A nanobody against the thiamine biosynthesis protein ThiI

The starting design was a nanobody (VHH) that could not be placed with confidence on its target, the thiamine biosynthesis protein ThiI from Gammaproteobacteria. All structures and changes in binding described here were computed, not measured.

Target sequence: MKQKDNYITQQLEVIRSFGINDVILDIRTPDEQEESPLLLKNIVMQHLPFYKLSSHFATLDQSKCYLLYCTNGVMSRLQVLYLREQGFNNVKTYYIYD

Starting nanobody: QVQLVESGGGLVQAGGSLRLSCAASGYTSSILVYGWFRQAPGKEREGVAAMQWDNGITLYADSVKGRFTISRDKGKNTVYLQMDSLKPEDTATYYCAAYYLKSSDDASKQWGQGTQVTVSS

Residues are numbered sequentially along each chain, not by an antibody scheme, and all mutations are in the binder.

1. The first step combined I57L/S108K, in CDR2 and CDR3, where the original residues had no assignable contacts. The variant ranked better and became the running best. Leu57 lay against the target's Leu78, Leu81 and Tyr82, and Lys108 formed a salt bridge with target Asp31. Covering a nonpolar helix face and pairing opposite charges could both have helped.

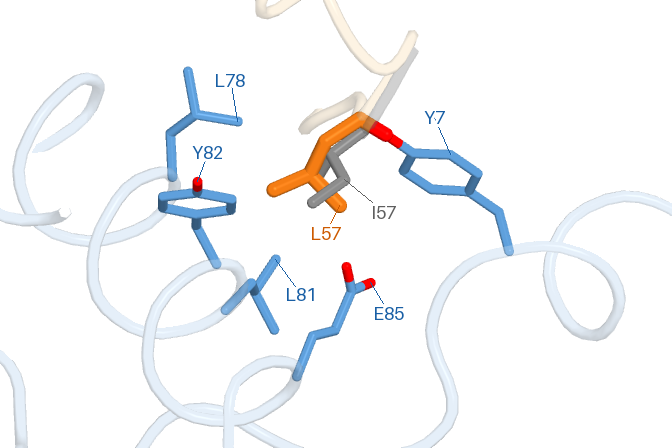
I57L, with the old side chain in gray, the new one in orange, and target residues including Leu78, Leu81 and Tyr82 in blue. Throughout, dashed lines are the polar contacts of just the one model drawn; the discussion ignores those that don't recur across predictions.

2. Y99W/D106R changed CDR3. Tyr99 had touched target Thr29, Glu32, Phe50 and Met75, hydrogen-bonding to Glu32, while Asp106 had sat near the like-charged target Asp31. The result was a predicted gain, and both mutations were kept. Trp99 rested on Phe50 and Met75, and Arg106 met target Pro30 and paired with Asp31. Binder Ala107 gained contact with Phe50 and a backbone hydrogen bond to target Tyr51. Turning repulsion into attraction plausibly contributed, though neither mutation was tested alone.

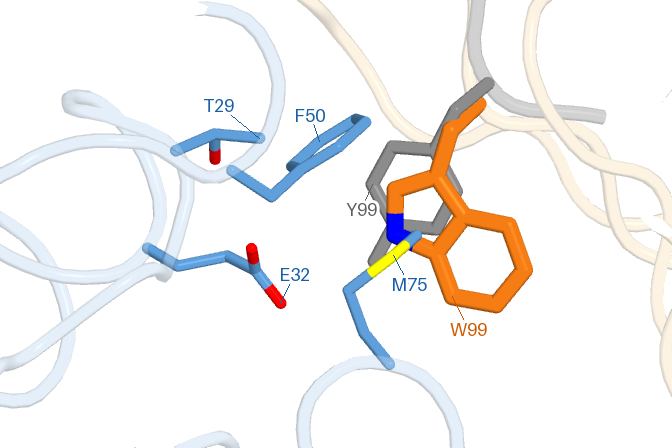
Y99W among target Thr29, Glu32, Phe50 and Met75.

3. L57Y/R106V replaced the leucine on target Leu78, Leu81 and Tyr82 and the arginine on Pro30 and Asp31. This design underperformed in silico. Tyr57 reached target Glu85 but left Leu78, Val106 only grazed target Tyr51, and binder Asp105 lost its salt bridge to target Lys52. Poorer packing, lost charge pairs or both may have been responsible.

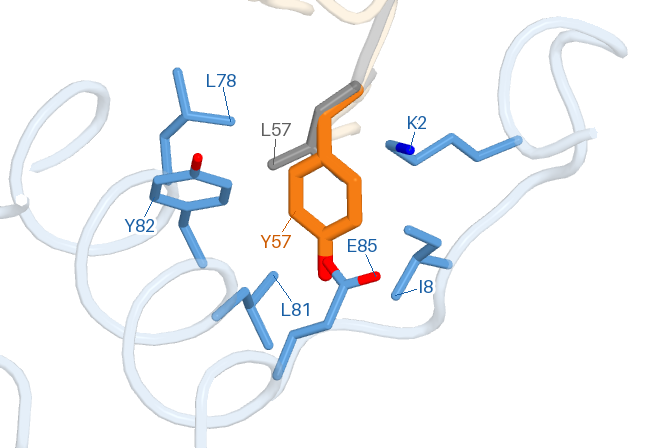
L57Y near target residues including Leu78, Leu81, Tyr82 and Glu85.

4. L59Y/R106Y altered CDR2's Leu59, which lay on target Val74, Arg77 and Leu78, and the arginine paired with target Asp31. Predicted binding was about the same, so the running best stood. Tyr59 kept those contacts and hydrogen-bonded to Arg77, while Tyr106 touched target Pro30 and hydrogen-bonded to Asp31. The new bonds may have offset the missing salt bridge.

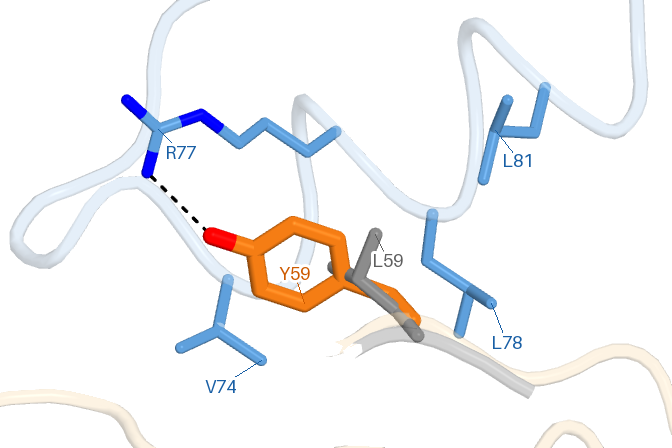
L59Y beside target Val74, Arg77, Leu78 and Leu81.

5. L101I/R106I put isoleucines in CDR3, where Leu101 had touched target Tyr51 and Arg106 had engaged target Pro30 and Asp31. The pair ranked worse. Ile101 still met Tyr51, but Ile106 merely brushed that ring, and binder Ala107 lost its hold on target Phe50 and Tyr51. As with valine, leaving Asp31 without a polar partner at position 106 was a likely cost.

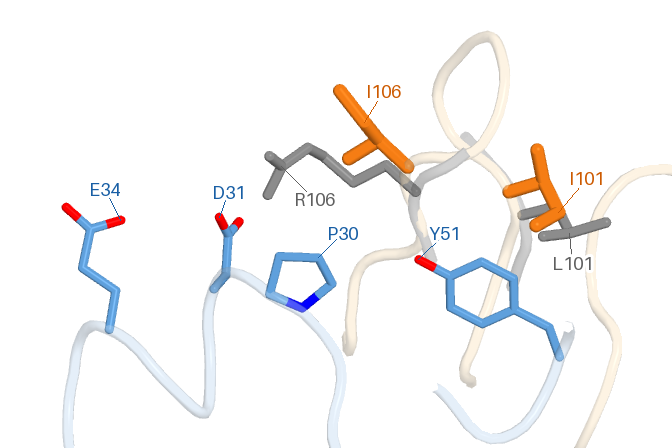
L101I/R106I with target Pro30, Asp31, Glu34 and Tyr51.

6. L57I restored the original residue in place of the leucine covering target Leu78, Leu81 and Tyr82. The reversion was predicted to impair binding. Ile57 traded Leu78 for target Glu85, and binder Phe37, Ala107 and Lys109 lost interactions with target Asn72, Tyr51 and Glu32, respectively. Because the two side chains are isomers, shape probably mattered: leucine branches farther from the backbone, which may have suited this helix face.

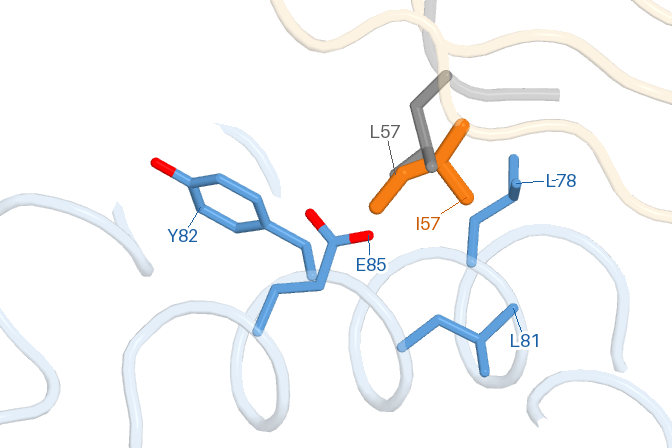
L57I against target Leu78, Leu81, Tyr82 and Glu85.

7. W99M exchanged the CDR3 ring lying on target Phe50 and Met75 for a flexible chain. A predicted loss followed. Met99 retained only Phe50, and although the backbone of binder Tyr60 gained a hydrogen bond to target Arg77, that of Ala107 lost its bond to target Tyr51. The broad indole seemed better able to span the hydrophobic patch.

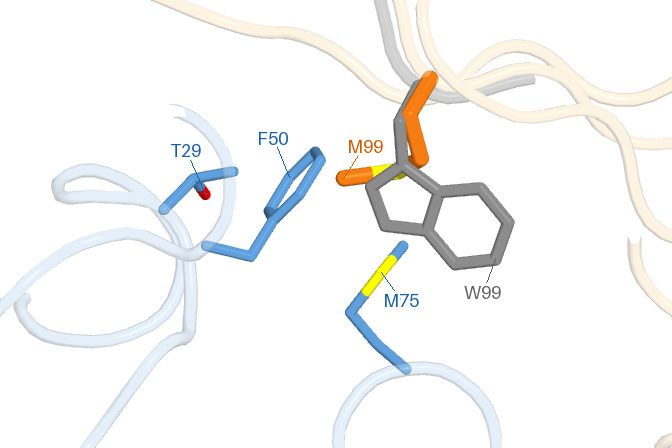
W99M with target Thr29, Phe50 and Met75.

8. L32F/Q52R changed CDR1's Leu32, which touched target Phe50, and CDR2's Gln52, which hydrogen-bonded to target Gln79. The variant was predicted to bind worse. Yet Phe32 added target Tyr51, and Arg52 kept the hydrogen bond while adding target Leu78 and Tyr82. Elsewhere, binder Leu59 reached target Leu81 and Phe37 left target Asn72. These contacts did not clearly explain the result.

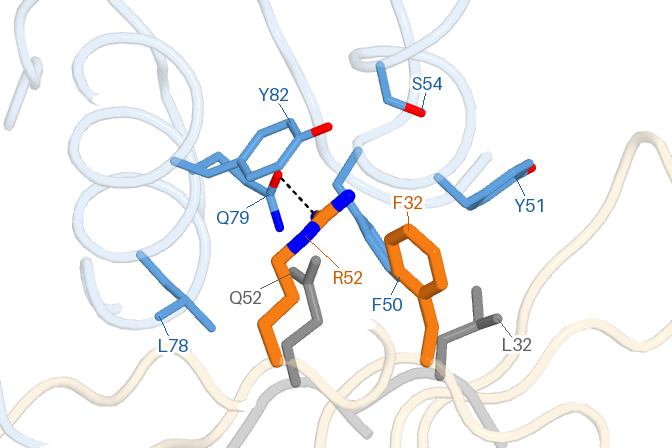
L32F/Q52R amid target residues including Phe50, Tyr51, Gln79 and Tyr82.

9. V33I added a methylene group to a CDR1 residue seated on target Met75 and Leu78. It ranked worse than the running best. Ile33 kept both partners and also reached target Phe50, so the contacts gave no evident reason, although crowding was possible.

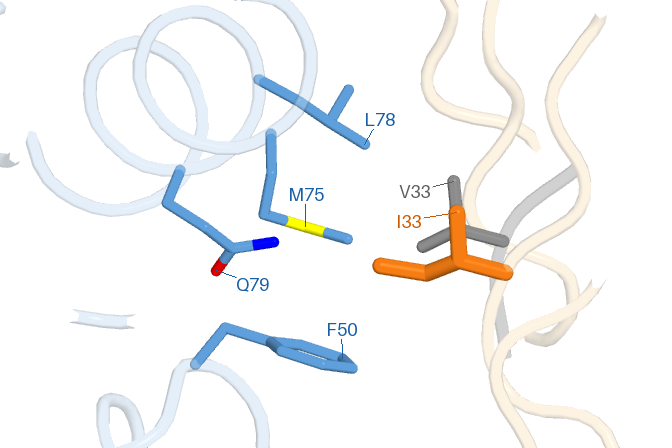
V33I among target Phe50, Met75, Leu78 and Gln79.

10. D105G/K109N changed two charged CDR3 residues. Asp105 had made a salt bridge to target Lys52 and a backbone hydrogen bond to target Tyr51, and Lys109 had paired with target Glu32. The design underperformed in silico. Its pose shifted, leaving Gly105 and Asn109 in only faint contact with target Tyr51 and Asn72, respectively. Binder Phe37, Ala107 and Lys108 also lost interactions, suggesting that one or both original residues had helped position the nanobody.

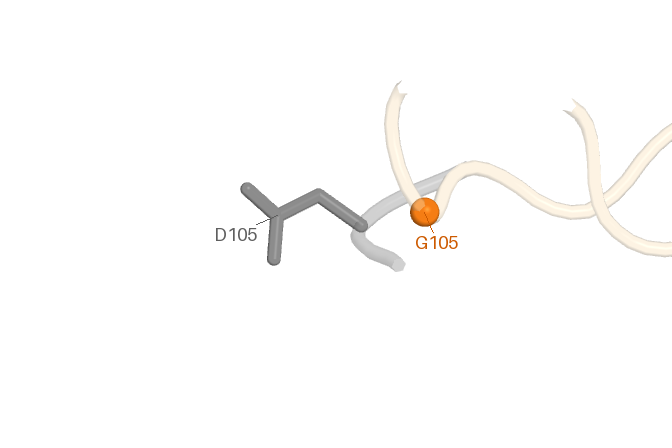
D105G, with the previous binder superimposed on the variant's pose.

11. K109H changed only the lysine paired with target Glu32. This brought a predicted loss. His109 touched Glu32 without forming a salt bridge, binder Ala107 left target Phe50, and the Tyr60 backbone bond to target Arg77 reappeared. Histidine, shorter and mostly uncharged at neutral pH, was probably a poorer partner for the carboxylate.

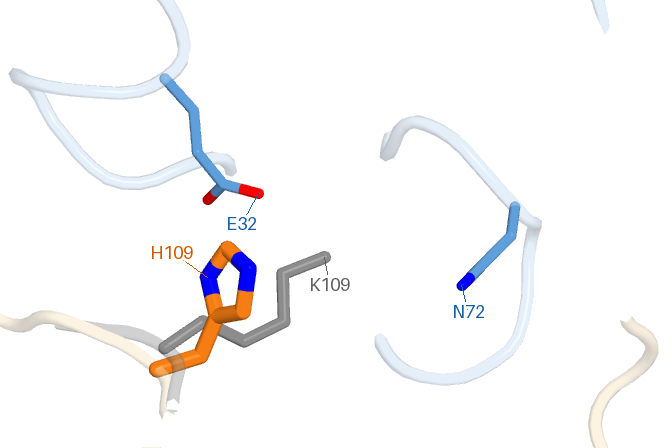
K109H next to target Glu32 and Asn72.

12. L59A shortened the CDR2 side chain lying on target Val74, Arg77 and Leu78. The predicted gain was large, and this design became the running best. Ala59 kept Arg77 and Leu78, while binder Ala50 took up Val74. Binder Gln52 reached target Tyr82, and the backbone of framework Arg45 hydrogen-bonded to target Asn72, although Ala107 lost contact with target Phe50. The small side chain may have let the surrounding surface settle onto the helix in a way that neither leucine nor tyrosine allowed.

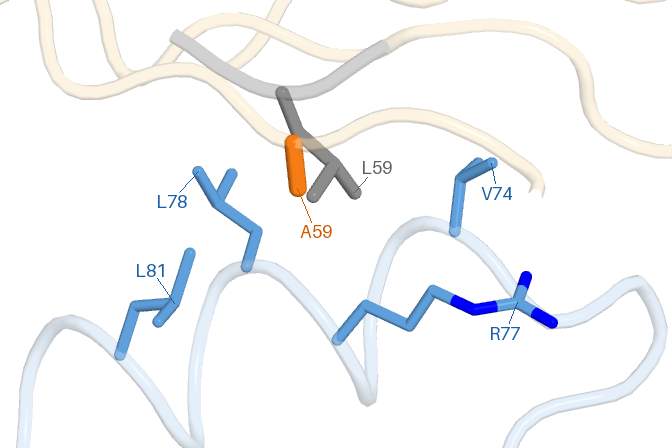
L59A beside target Val74, Arg77, Leu78 and Leu81.

13. L57K replaced a leucine that by then touched target Leu78, Leu81, Tyr82 and Glu85. The mutation was predicted to impair binding. Lys57 formed a salt bridge with Glu85 but gave up the other partners, and binder Gln52 left Tyr82. Binder Asp62 and Arg106 gained salt bridges to target Arg77 and Glu34, respectively. The added charge pairs apparently could not repay the lost hydrophobic packing.

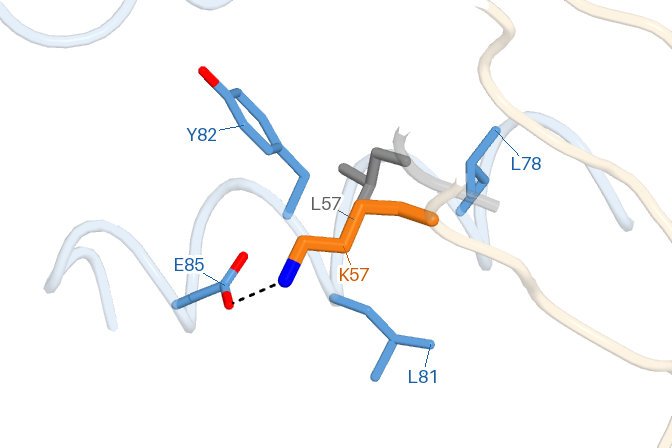
L57K facing target Leu78, Leu81, Tyr82 and Glu85.

14. D105N/A107I altered the aspartate bonded to target Tyr51 and Lys52 and the alanine resting on Tyr51. The variant ranked far worse. Asn105 lost both bonds, Ile107 met target Thr29, Phe50 and Tyr51, and binder Leu32 and Gln52 parted from target Tyr51 and Tyr82. The missing bonds, the extra bulk or both could have been the cause.

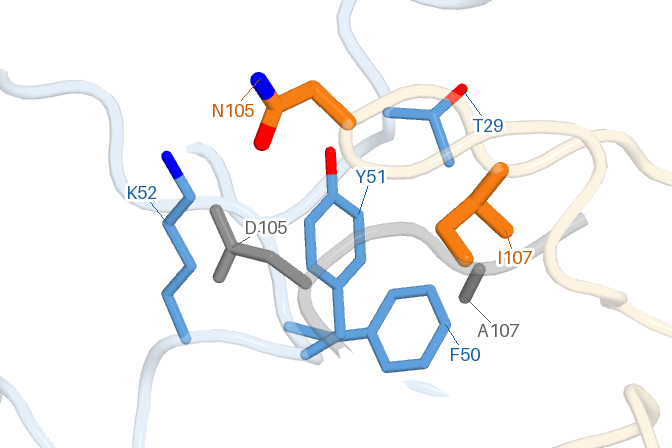
D105N/A107I with target Thr29, Phe50, Tyr51 and Lys52.

15. R106P substituted the CDR3 arginine paired with target Asp31. The predicted loss was large, and the nanobody could no longer be placed reliably. Proline removes the charge and restricts the backbone, so it may have distorted the loop as well as breaking the salt bridge.

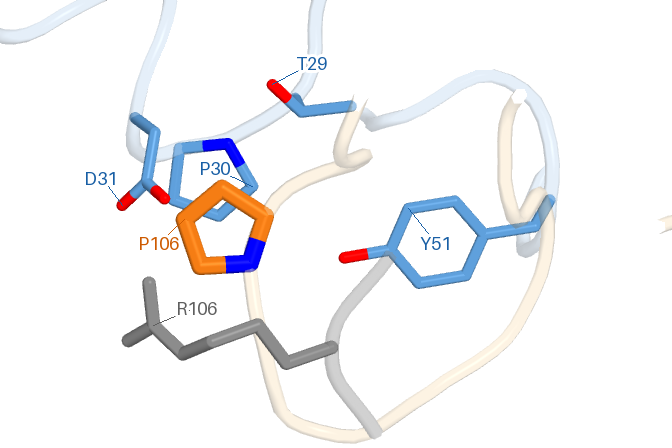
R106P superimposed on the earlier pose, near target Thr29, Pro30, Asp31 and Tyr51.

16. Q52M/D105Q replaced the glutamine contacting target Leu78, Gln79 and Tyr82 and the aspartate bonded to target Tyr51 and Lys52. The design ranked level with the running best and was not adopted. Met52 kept only Tyr82, while Gln105 preserved the backbone bond to Tyr51 and hydrogen-bonded to Lys52. A charge at position 105 thus seemed dispensable when both links survived.

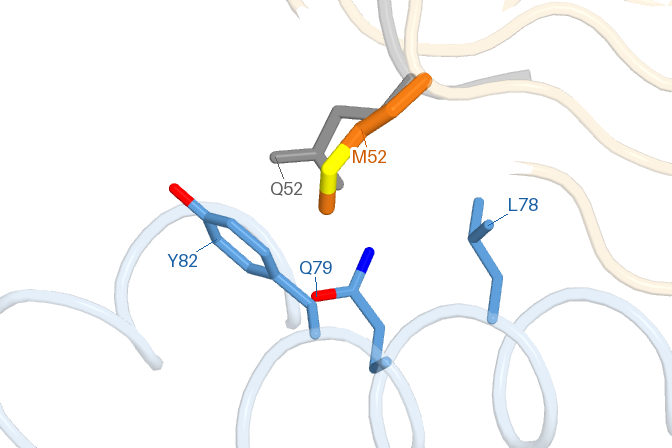
Q52M near target Leu78, Gln79 and Tyr82.

The best design overall came from step 12 and carried I57L/L59A/Y99W/D106R/S108K. It was predicted to bind far better than the start, with moderate confidence in the modelled interface.

Final nanobody: QVQLVESGGGLVQAGGSLRLSCAASGYTSSILVYGWFRQAPGKEREGVAAMQWDNGLTAYADSVKGRFTISRDKGKNTVYLQMDSLKPEDTATYYCAAWYLKSSDRAKKQWGQGTQVTVSS

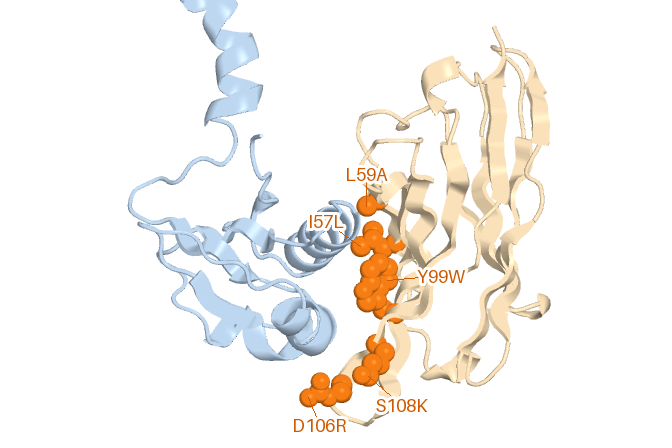
The final complex, with the target in pale blue, the binder in pale orange and the mutated side chains as orange spheres.

Against this target, the predictions favored closely fitted hydrophobic side chains: Leu57 on the target's Leu78, Leu81 and Tyr82, Trp99 across its Phe50 and Met75, Val33 on its Met75 and Leu78, and a small Ala59 beside its Arg77. Binder Leu32, Leu101 and Ala107 lay against target Tyr51, while framework Phe37, Arg45 and Gly47 held target Asn72.

They also favored complementary polar groups in CDR3, with Arg106, Lys108 and Lys109 facing the target's Asp31 and Glu32, and a side chain at 105 able to bond to its Lys52. They disfavored isoleucine or lysine at binder position 57, isoleucine at 33, methionine at 99, histidine at 109 and especially proline at 106. Designs with aliphatic residues at 106, or with D105N/A107I, also ranked worse, and extra contacts alone were no guarantee of better predicted binding.